Designing a helical minibinder for a putative ester cyclase from Nocardioides

A site built mostly from loops poses an awkward chemical problem: nonpolar side chains lie among exposed backbone groups, and a binder must cover the former without stranding the latter away from water. On this target, a putative ester cyclase from Nocardioides, the loops are rich in proline, glycine and threonine. All structures and binding outcomes described here are computed, and none comes from an experiment.

Target sequence, possibly one domain of the protein: MPSNAEIARDLYLSWNERDFDRAAEMVKPDSEIIVVGTGEKFIGPDGVRRYDSNWAEGFPDGEITVDNILDAGDCVVVEFTGRGTHTGTLPTSMGPIPPTGRQLTLSLCDVLEFQEGKVKRQRSYFDTGSMMMQLGLLPEQAEAAQEAPR

Starting minibinder, 70 residues: GREEREVEAAAARVAAKMAPLFVEMDVLIQLGLEGDPERQRAYDDAKREHNRLFEEWERLMRRLEEIRAQ

Each variant is made from the best design so far, called the reference, and compared with it. Replacements are always in the binder.

The first variant puts valine in place of Ala19, which rests on target Leu137 from helix 1, and tryptophan in place of Phe54, which covers target Thr89, Pro96 and Pro98 from helix 2. Compared with the reference, it shows a large loss of predicted affinity. Both positions keep their partners and Val19 adds target Ala142, while binder Ala16 loses target Gln146. Either larger side chain could be straining the fit.

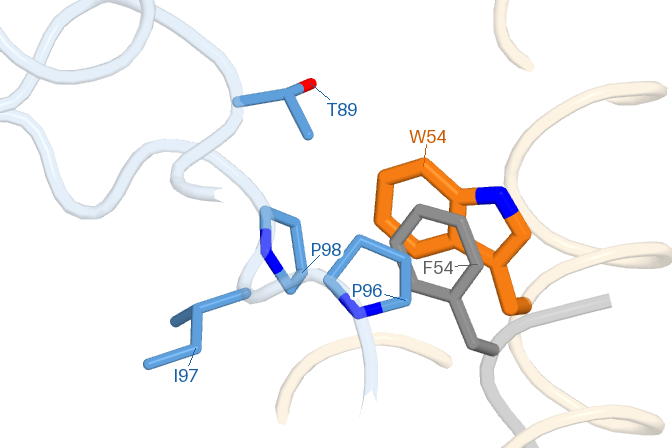
Tryptophan in place of Phe54 beside target Thr89, Pro96 and Pro98, with the old side chain gray, the new one orange and the target's residues blue. The close-ups each come from a single predicted structure, whose polar contacts are dashed; the text follows the consensus of the predictions, so the two can differ.

With leucine in place of Met25, a helix 1 residue lying against target Met94, predicted binding goes down. Leu25 still meets Met94, and binder Asp26 now does too. The contacts do not explain the loss, though branched leucine may adapt less readily than flexible methionine.

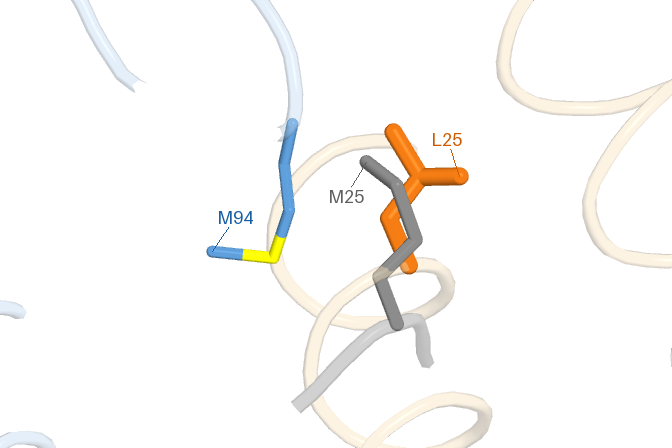
Leucine in place of Met25, beside target Met94.

The next variant has valine in place of Ala16, which touches target Ala142 and Gln146 from helix 1, and leucine in place of Phe54, over target Thr89, Pro96 and Pro98. The complex is expected to be far less stable. No reliable bound arrangement emerges, so there are no new contacts to interpret, and this variant alone cannot divide the blame.

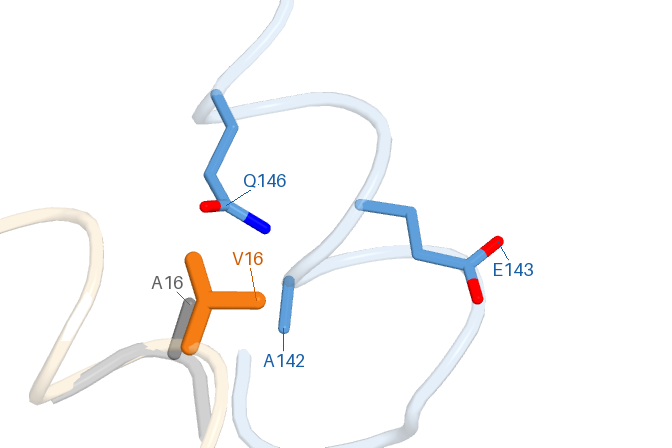
Valine in place of Ala16, overlaid on the earlier design's pose near target Ala142, Glu143 and Gln146.

Leucine in place of Phe54 is then made alone, changing only the side chain that covers target Thr89, Pro96 and Pro98. The predicted outcome is a large loss of engagement. Again the binder cannot be placed with confidence, so this replacement is damaging by itself. Proline rings stack well on aromatic faces, and leucine probably fails to supply that flat surface despite being nonpolar.

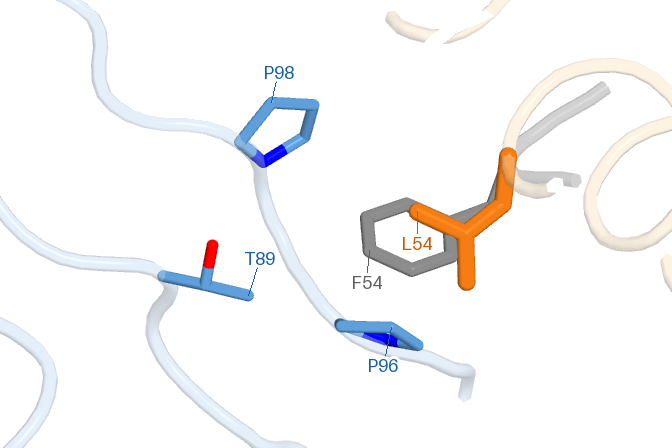
Leucine in place of Phe54, with target Thr89, Pro96 and Pro98.

Binder Lys47, on helix 2, makes a hydrogen bond to the backbone of target Ser93. With aspartate in its place, the target is predicted to find the binder a looser partner. The bond disappears, and Asp47 only grazes target Met94. A short carboxylate likely lacks both the reach and the hydrogen bond donor that lysine offers this loop.

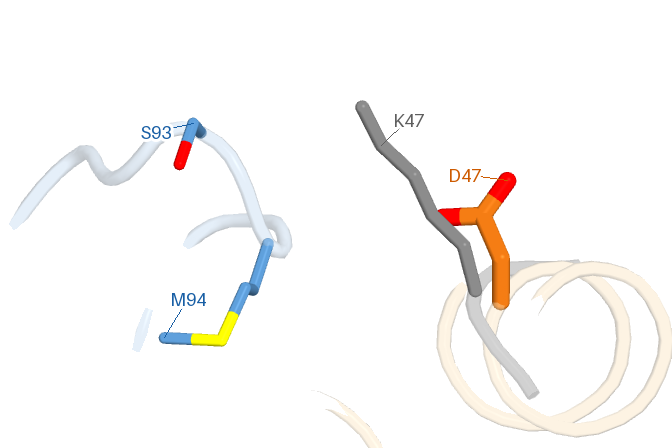
Aspartate in place of Lys47, near target Ser93 and Met94.

For the variant with glutamine in place of Phe54, the ring lying on target Thr89, Pro96 and Pro98, computed affinity declines sharply. The modelled complex is too uncertain to yield contacts. A flexible, polar amide is presumably a poor cover for prolines, which have no backbone NH to offer it.

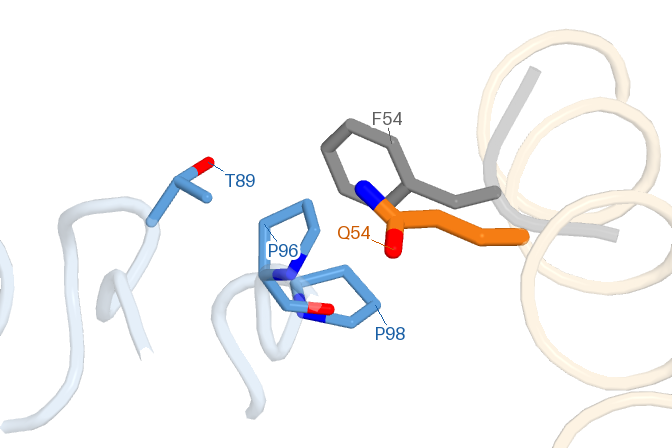
Glutamine in place of Phe54, with target Thr89, Pro96 and Pro98.

Another variant combines glutamine in place of Phe22, which meets target Met94 and Ile97 from helix 1, with isoleucine in place of Phe54, over target Thr89 and the prolines. Relative to the reference, it shows a large loss of predicted affinity. No dependable binding geometry is found. Removing an aromatic ring from each helix plausibly strips away much of the nonpolar contact, but the share of each replacement is unknown.

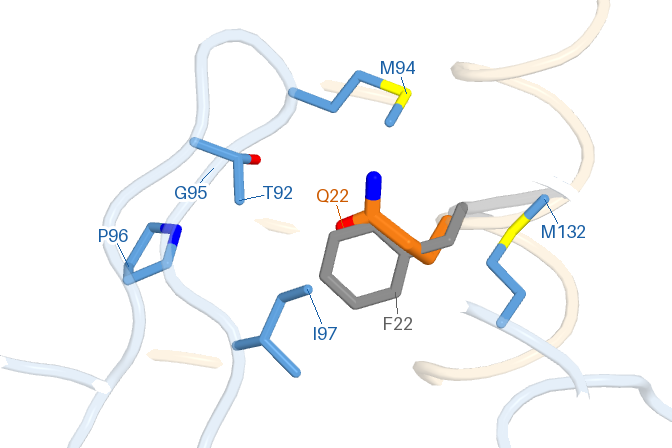
Glutamine in place of Phe22, overlaid on the earlier design's pose among target Thr92, Met94, Ile97 and Met132.

Binder Arg13, on helix 1, only brushes target Gln146, while binder Trp57, on helix 2, lies across target Pro98 and Pro99. With leucine in place of Arg13 and phenylalanine in place of Trp57, predicted binding goes down steeply. Both new residues keep the old partners, so the contacts leave the cause open. The smaller ring may cover the prolines less fully, or the loss of arginine's charge may matter.

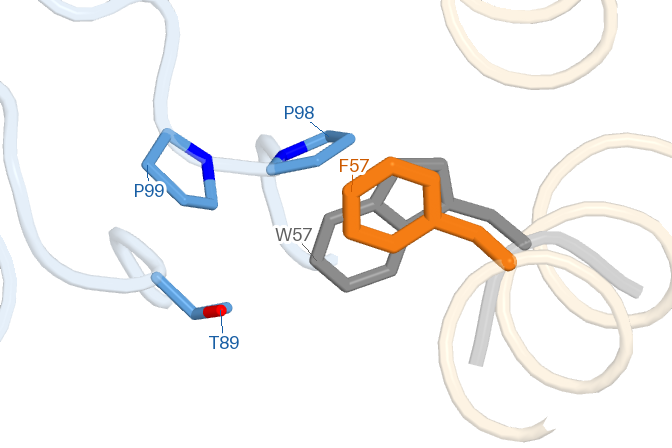
Phenylalanine in place of Trp57, with target Thr89, Pro98 and Pro99.

If the binder acquires leucine in place of Phe22, the residue against target Met94 and Ile97, the complex is expected to be more stable. Leu22 keeps both partners, and this variant becomes the reference. The contacts give no clear reason for the gain, but they suggest that these flexible and aliphatic target side chains can be served without an aromatic ring.

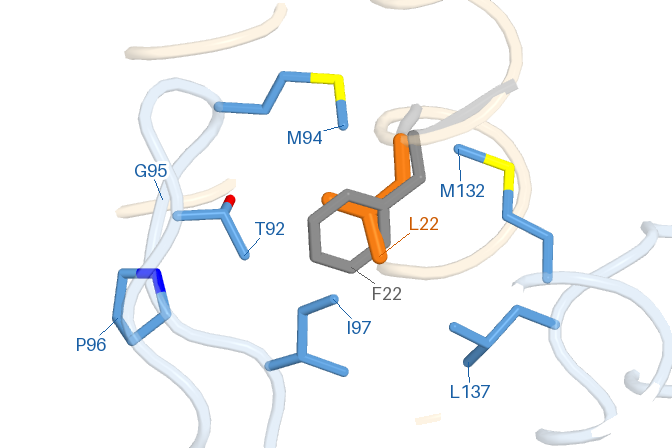
Leucine in place of Phe22, among target Thr92, Met94, Ile97, Met132 and Leu137.

Binder His50, on helix 2, sits against target Gly95 and Pro96 and hydrogen bonds to the Pro96 backbone. The predicted outcome of tyrosine in its place is improved engagement. Tyr50 retains the packing and the bond, although binder Lys47 loses contact with target Met94. The larger ring may cover the glycine and proline better while still supplying a donor. Tyr50 is carried forward with Leu22.

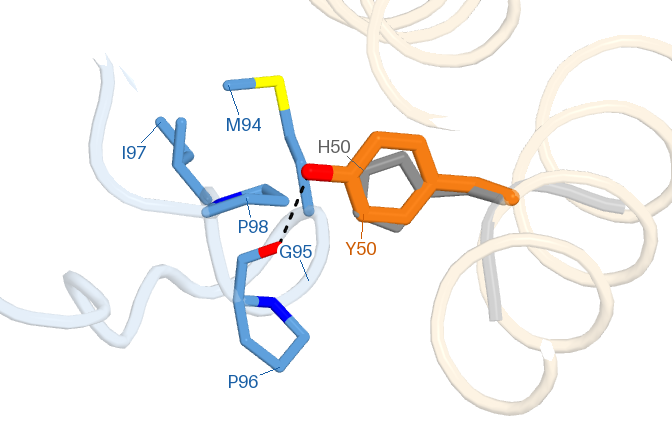
Tyrosine in place of His50, along the target loop from Met94 to Pro98.

If serine is put in place of Tyr50, with its hold on target Gly95 and Pro96, the binder is predicted to be a looser partner. Ser50 makes no lasting contact with the target, and binder Leu22 loses target Met94 as binder Lys47 regains it. A hydroxyl seems of little use here without a side chain long enough to bring it to the loop.

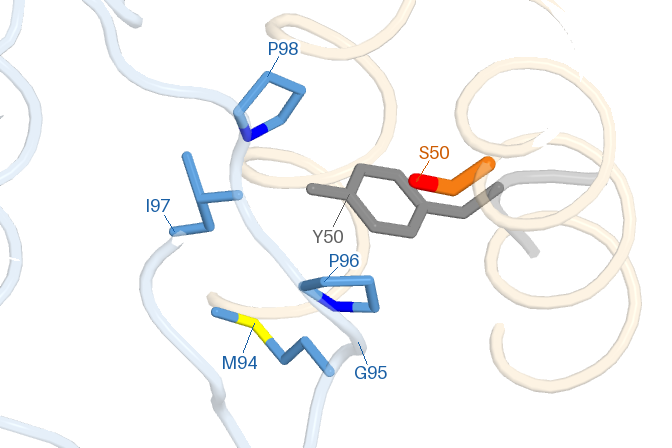
Serine in place of Tyr50, along the target loop from Met94 to Pro98.

For the variant with methionine in place of Ala19, whose methyl group touches target Leu137, modelled affinity declines. Met19 keeps that contact and reaches target Ala142 as well. An added contact need not be a benefit: space here is probably limited, and a long side chain also costs more to immobilize.

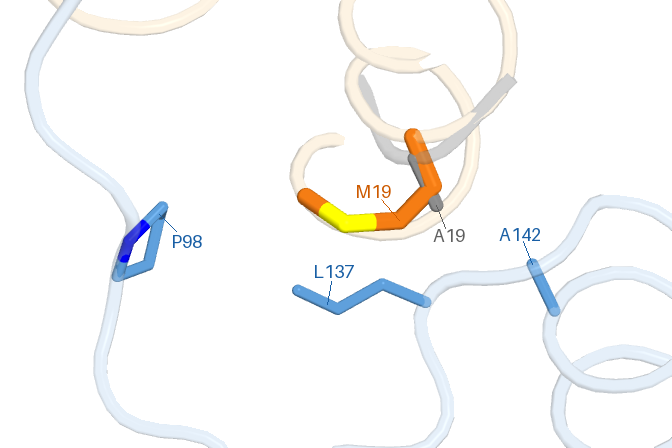
Methionine in place of Ala19, near target Pro98, Leu137 and Ala142.

Serine in place of Ala19 alters the same contact with target Leu137. In comparison to the reference, this binder shows essentially no change in predicted affinity. Ser19 still rests on Leu137, which suggests that small size matters more here than polarity. The reference keeps alanine.

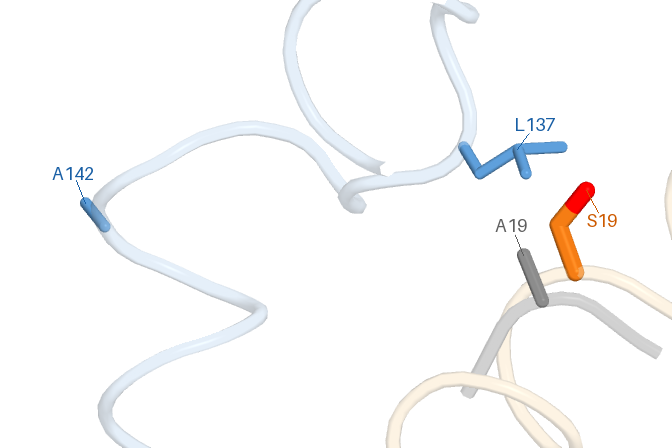
Serine in place of Ala19, near target Leu137 and Ala142.

With phenylalanine in place of Ala19, next to target Leu137, and isoleucine in place of Leu22, next to target Met94 and Ile97, predicted binding falls a long way. Those contacts persist, and Phe19 adds target Thr100. Elsewhere, binder Asp26 and Lys47 gain target Met94, and binder Ala15 picks up target Pro98 while binder Phe54 loses it. Bulk at position 19 may shift the helices on the loop, though isoleucine's branching could also contribute.

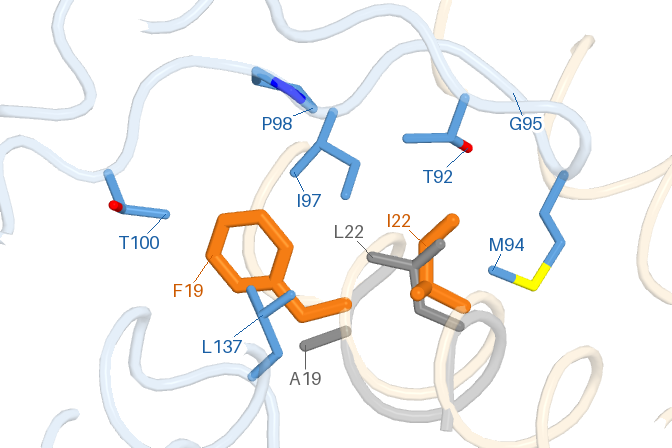
Isoleucine in place of Leu22 and phenylalanine in place of Ala19, with target Met94, Ile97, Pro98, Thr100 and Leu137.

Assuming the binder takes only isoleucine in place of Phe54, over target Thr89, Pro96 and Pro98, the complex is expected to be much less stable. No trustworthy placement of the binder results. As with leucine, a branched aliphatic group appears unable to stand in for the flat ring.

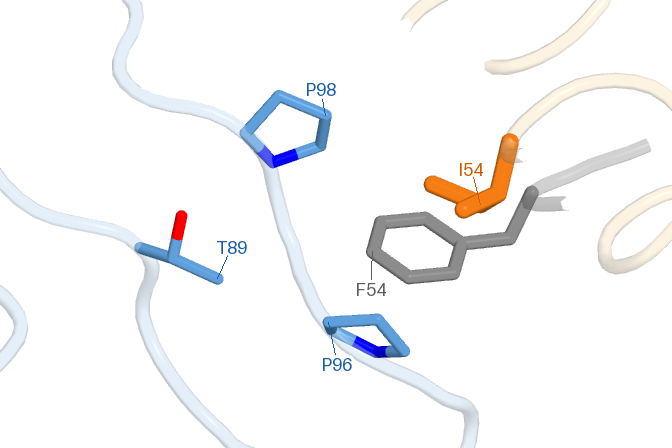
Isoleucine in place of Phe54, with target Thr89, Pro96 and Pro98.

Aspartate in place of Asn51, a helix 2 residue that skims target Gly95, is paired with tyrosine in place of Phe54, on target Thr89, Pro96 and Pro98. The computed outcome is a large loss of engagement. Tyr54 keeps the ring's partners, but Asp51 has no steady contact. Binder Asp26 and Lys47 gain target Met94, and Lys47 gives up its hydrogen bond to target Ser93. The new charge or the added hydroxyl may be costly to bury, and the two effects cannot be separated.

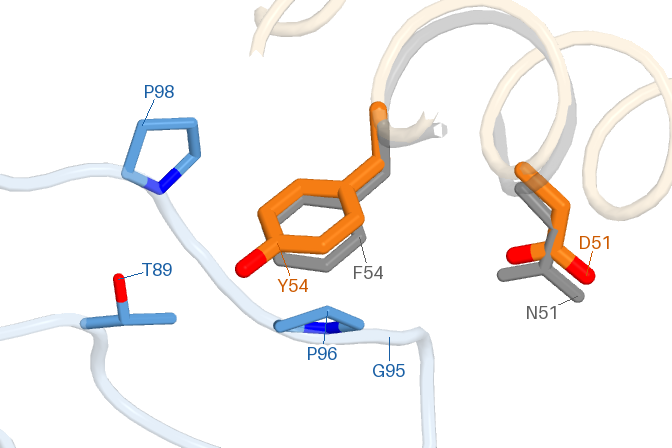
Tyrosine in place of Phe54 and aspartate in place of Asn51, with target Thr89, Gly95, Pro96 and Pro98.

Phenylalanine in place of Leu22, against target Met94 and Ile97, comes together with methionine in place of Asn51, at the edge of target Gly95. The target is predicted to find this binder a tighter partner, and both replacements enter the reference. Phe22 reaches target Thr92, Met132 and Leu137 as well as Met94 and Ile97. Met51 lies on target Pro96, and binder Asp26 and Lys47 gain target Met94. Broader nonpolar coverage probably explains the gain. Neither replacement is isolated here, and the earlier preference for leucine at position 22 suggests that the best choice may depend on its neighbours.

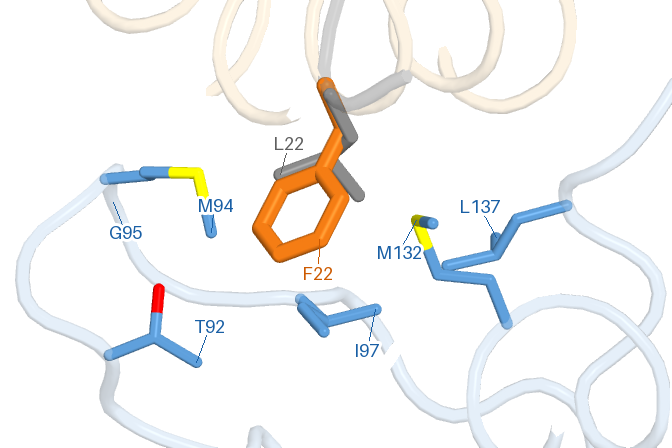
Phenylalanine in place of Leu22, among target Thr92, Met94, Ile97, Met132 and Leu137.

For the variant with leucine in place of Met51, which rests on target Pro96, predicted affinity holds about steady. Leu51 makes only glancing contact with target Gly95 and Pro96, so close packing from this position may not be essential. Methionine stays in the reference.

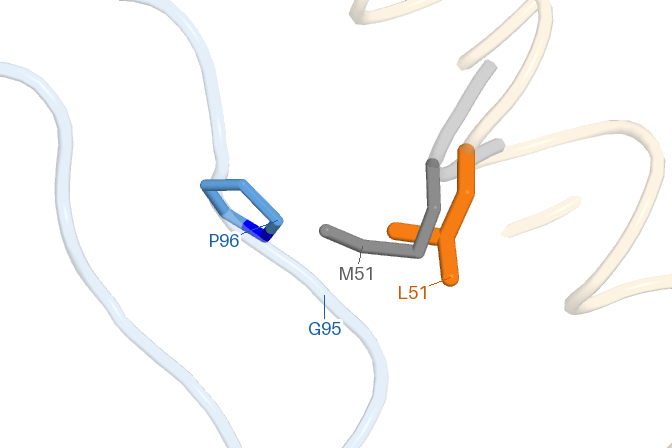
Leucine in place of Met51, beside target Gly95 and Pro96.

The best design overall has tyrosine in place of His50 and methionine in place of Asn51, with position 22 back at its original phenylalanine. It is predicted to bind far better than the starting design, and its interface is modelled with confidence.

Final sequence: GREEREVEAAAARVAAKMAPLFVEMDVLIQLGLEGDPERQRAYDDAKREYMRLFEEWERLMRRLEEIRAQ

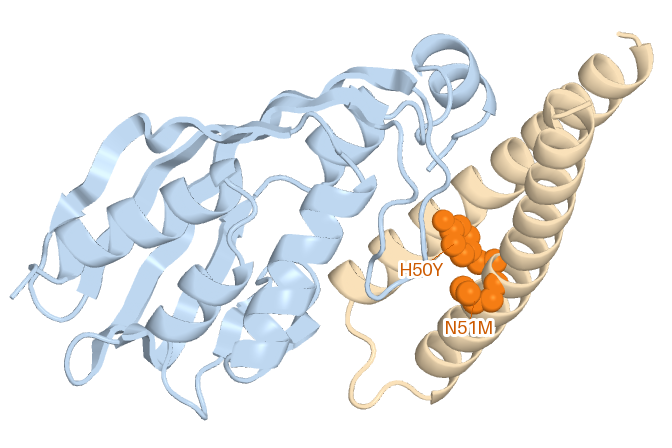
The whole final complex, with the target pale blue, the binder pale orange and side chains that differ from the start as orange spheres.

The predictions favor a binder that lines the target's proline-rich loop with aromatic rings from helix 2. Phenylalanine at binder position 54 is the clearest preference, over target Thr89, Pro96 and Pro98. Tyrosine at 50 combines packing with a backbone hydrogen bond, and lysine at 47 reaches the backbone of target Ser93. Tryptophan at 57 is worth keeping, although it is only replaced as part of a pair. Methionine and leucine serve about equally at 51.

On helix 1, the predictions favor a sizeable nonpolar residue at 22 against target Met94 and Ile97, either phenylalanine or leucine according to context, with methionine at 25 and a small alanine or serine at 19. They argue against aliphatic or amide side chains at 54, serine at 50, aspartate at 47 and bulk at 19. Larger rings at 54 and aspartate at 51 also call for caution, though that evidence comes only from combined replacements.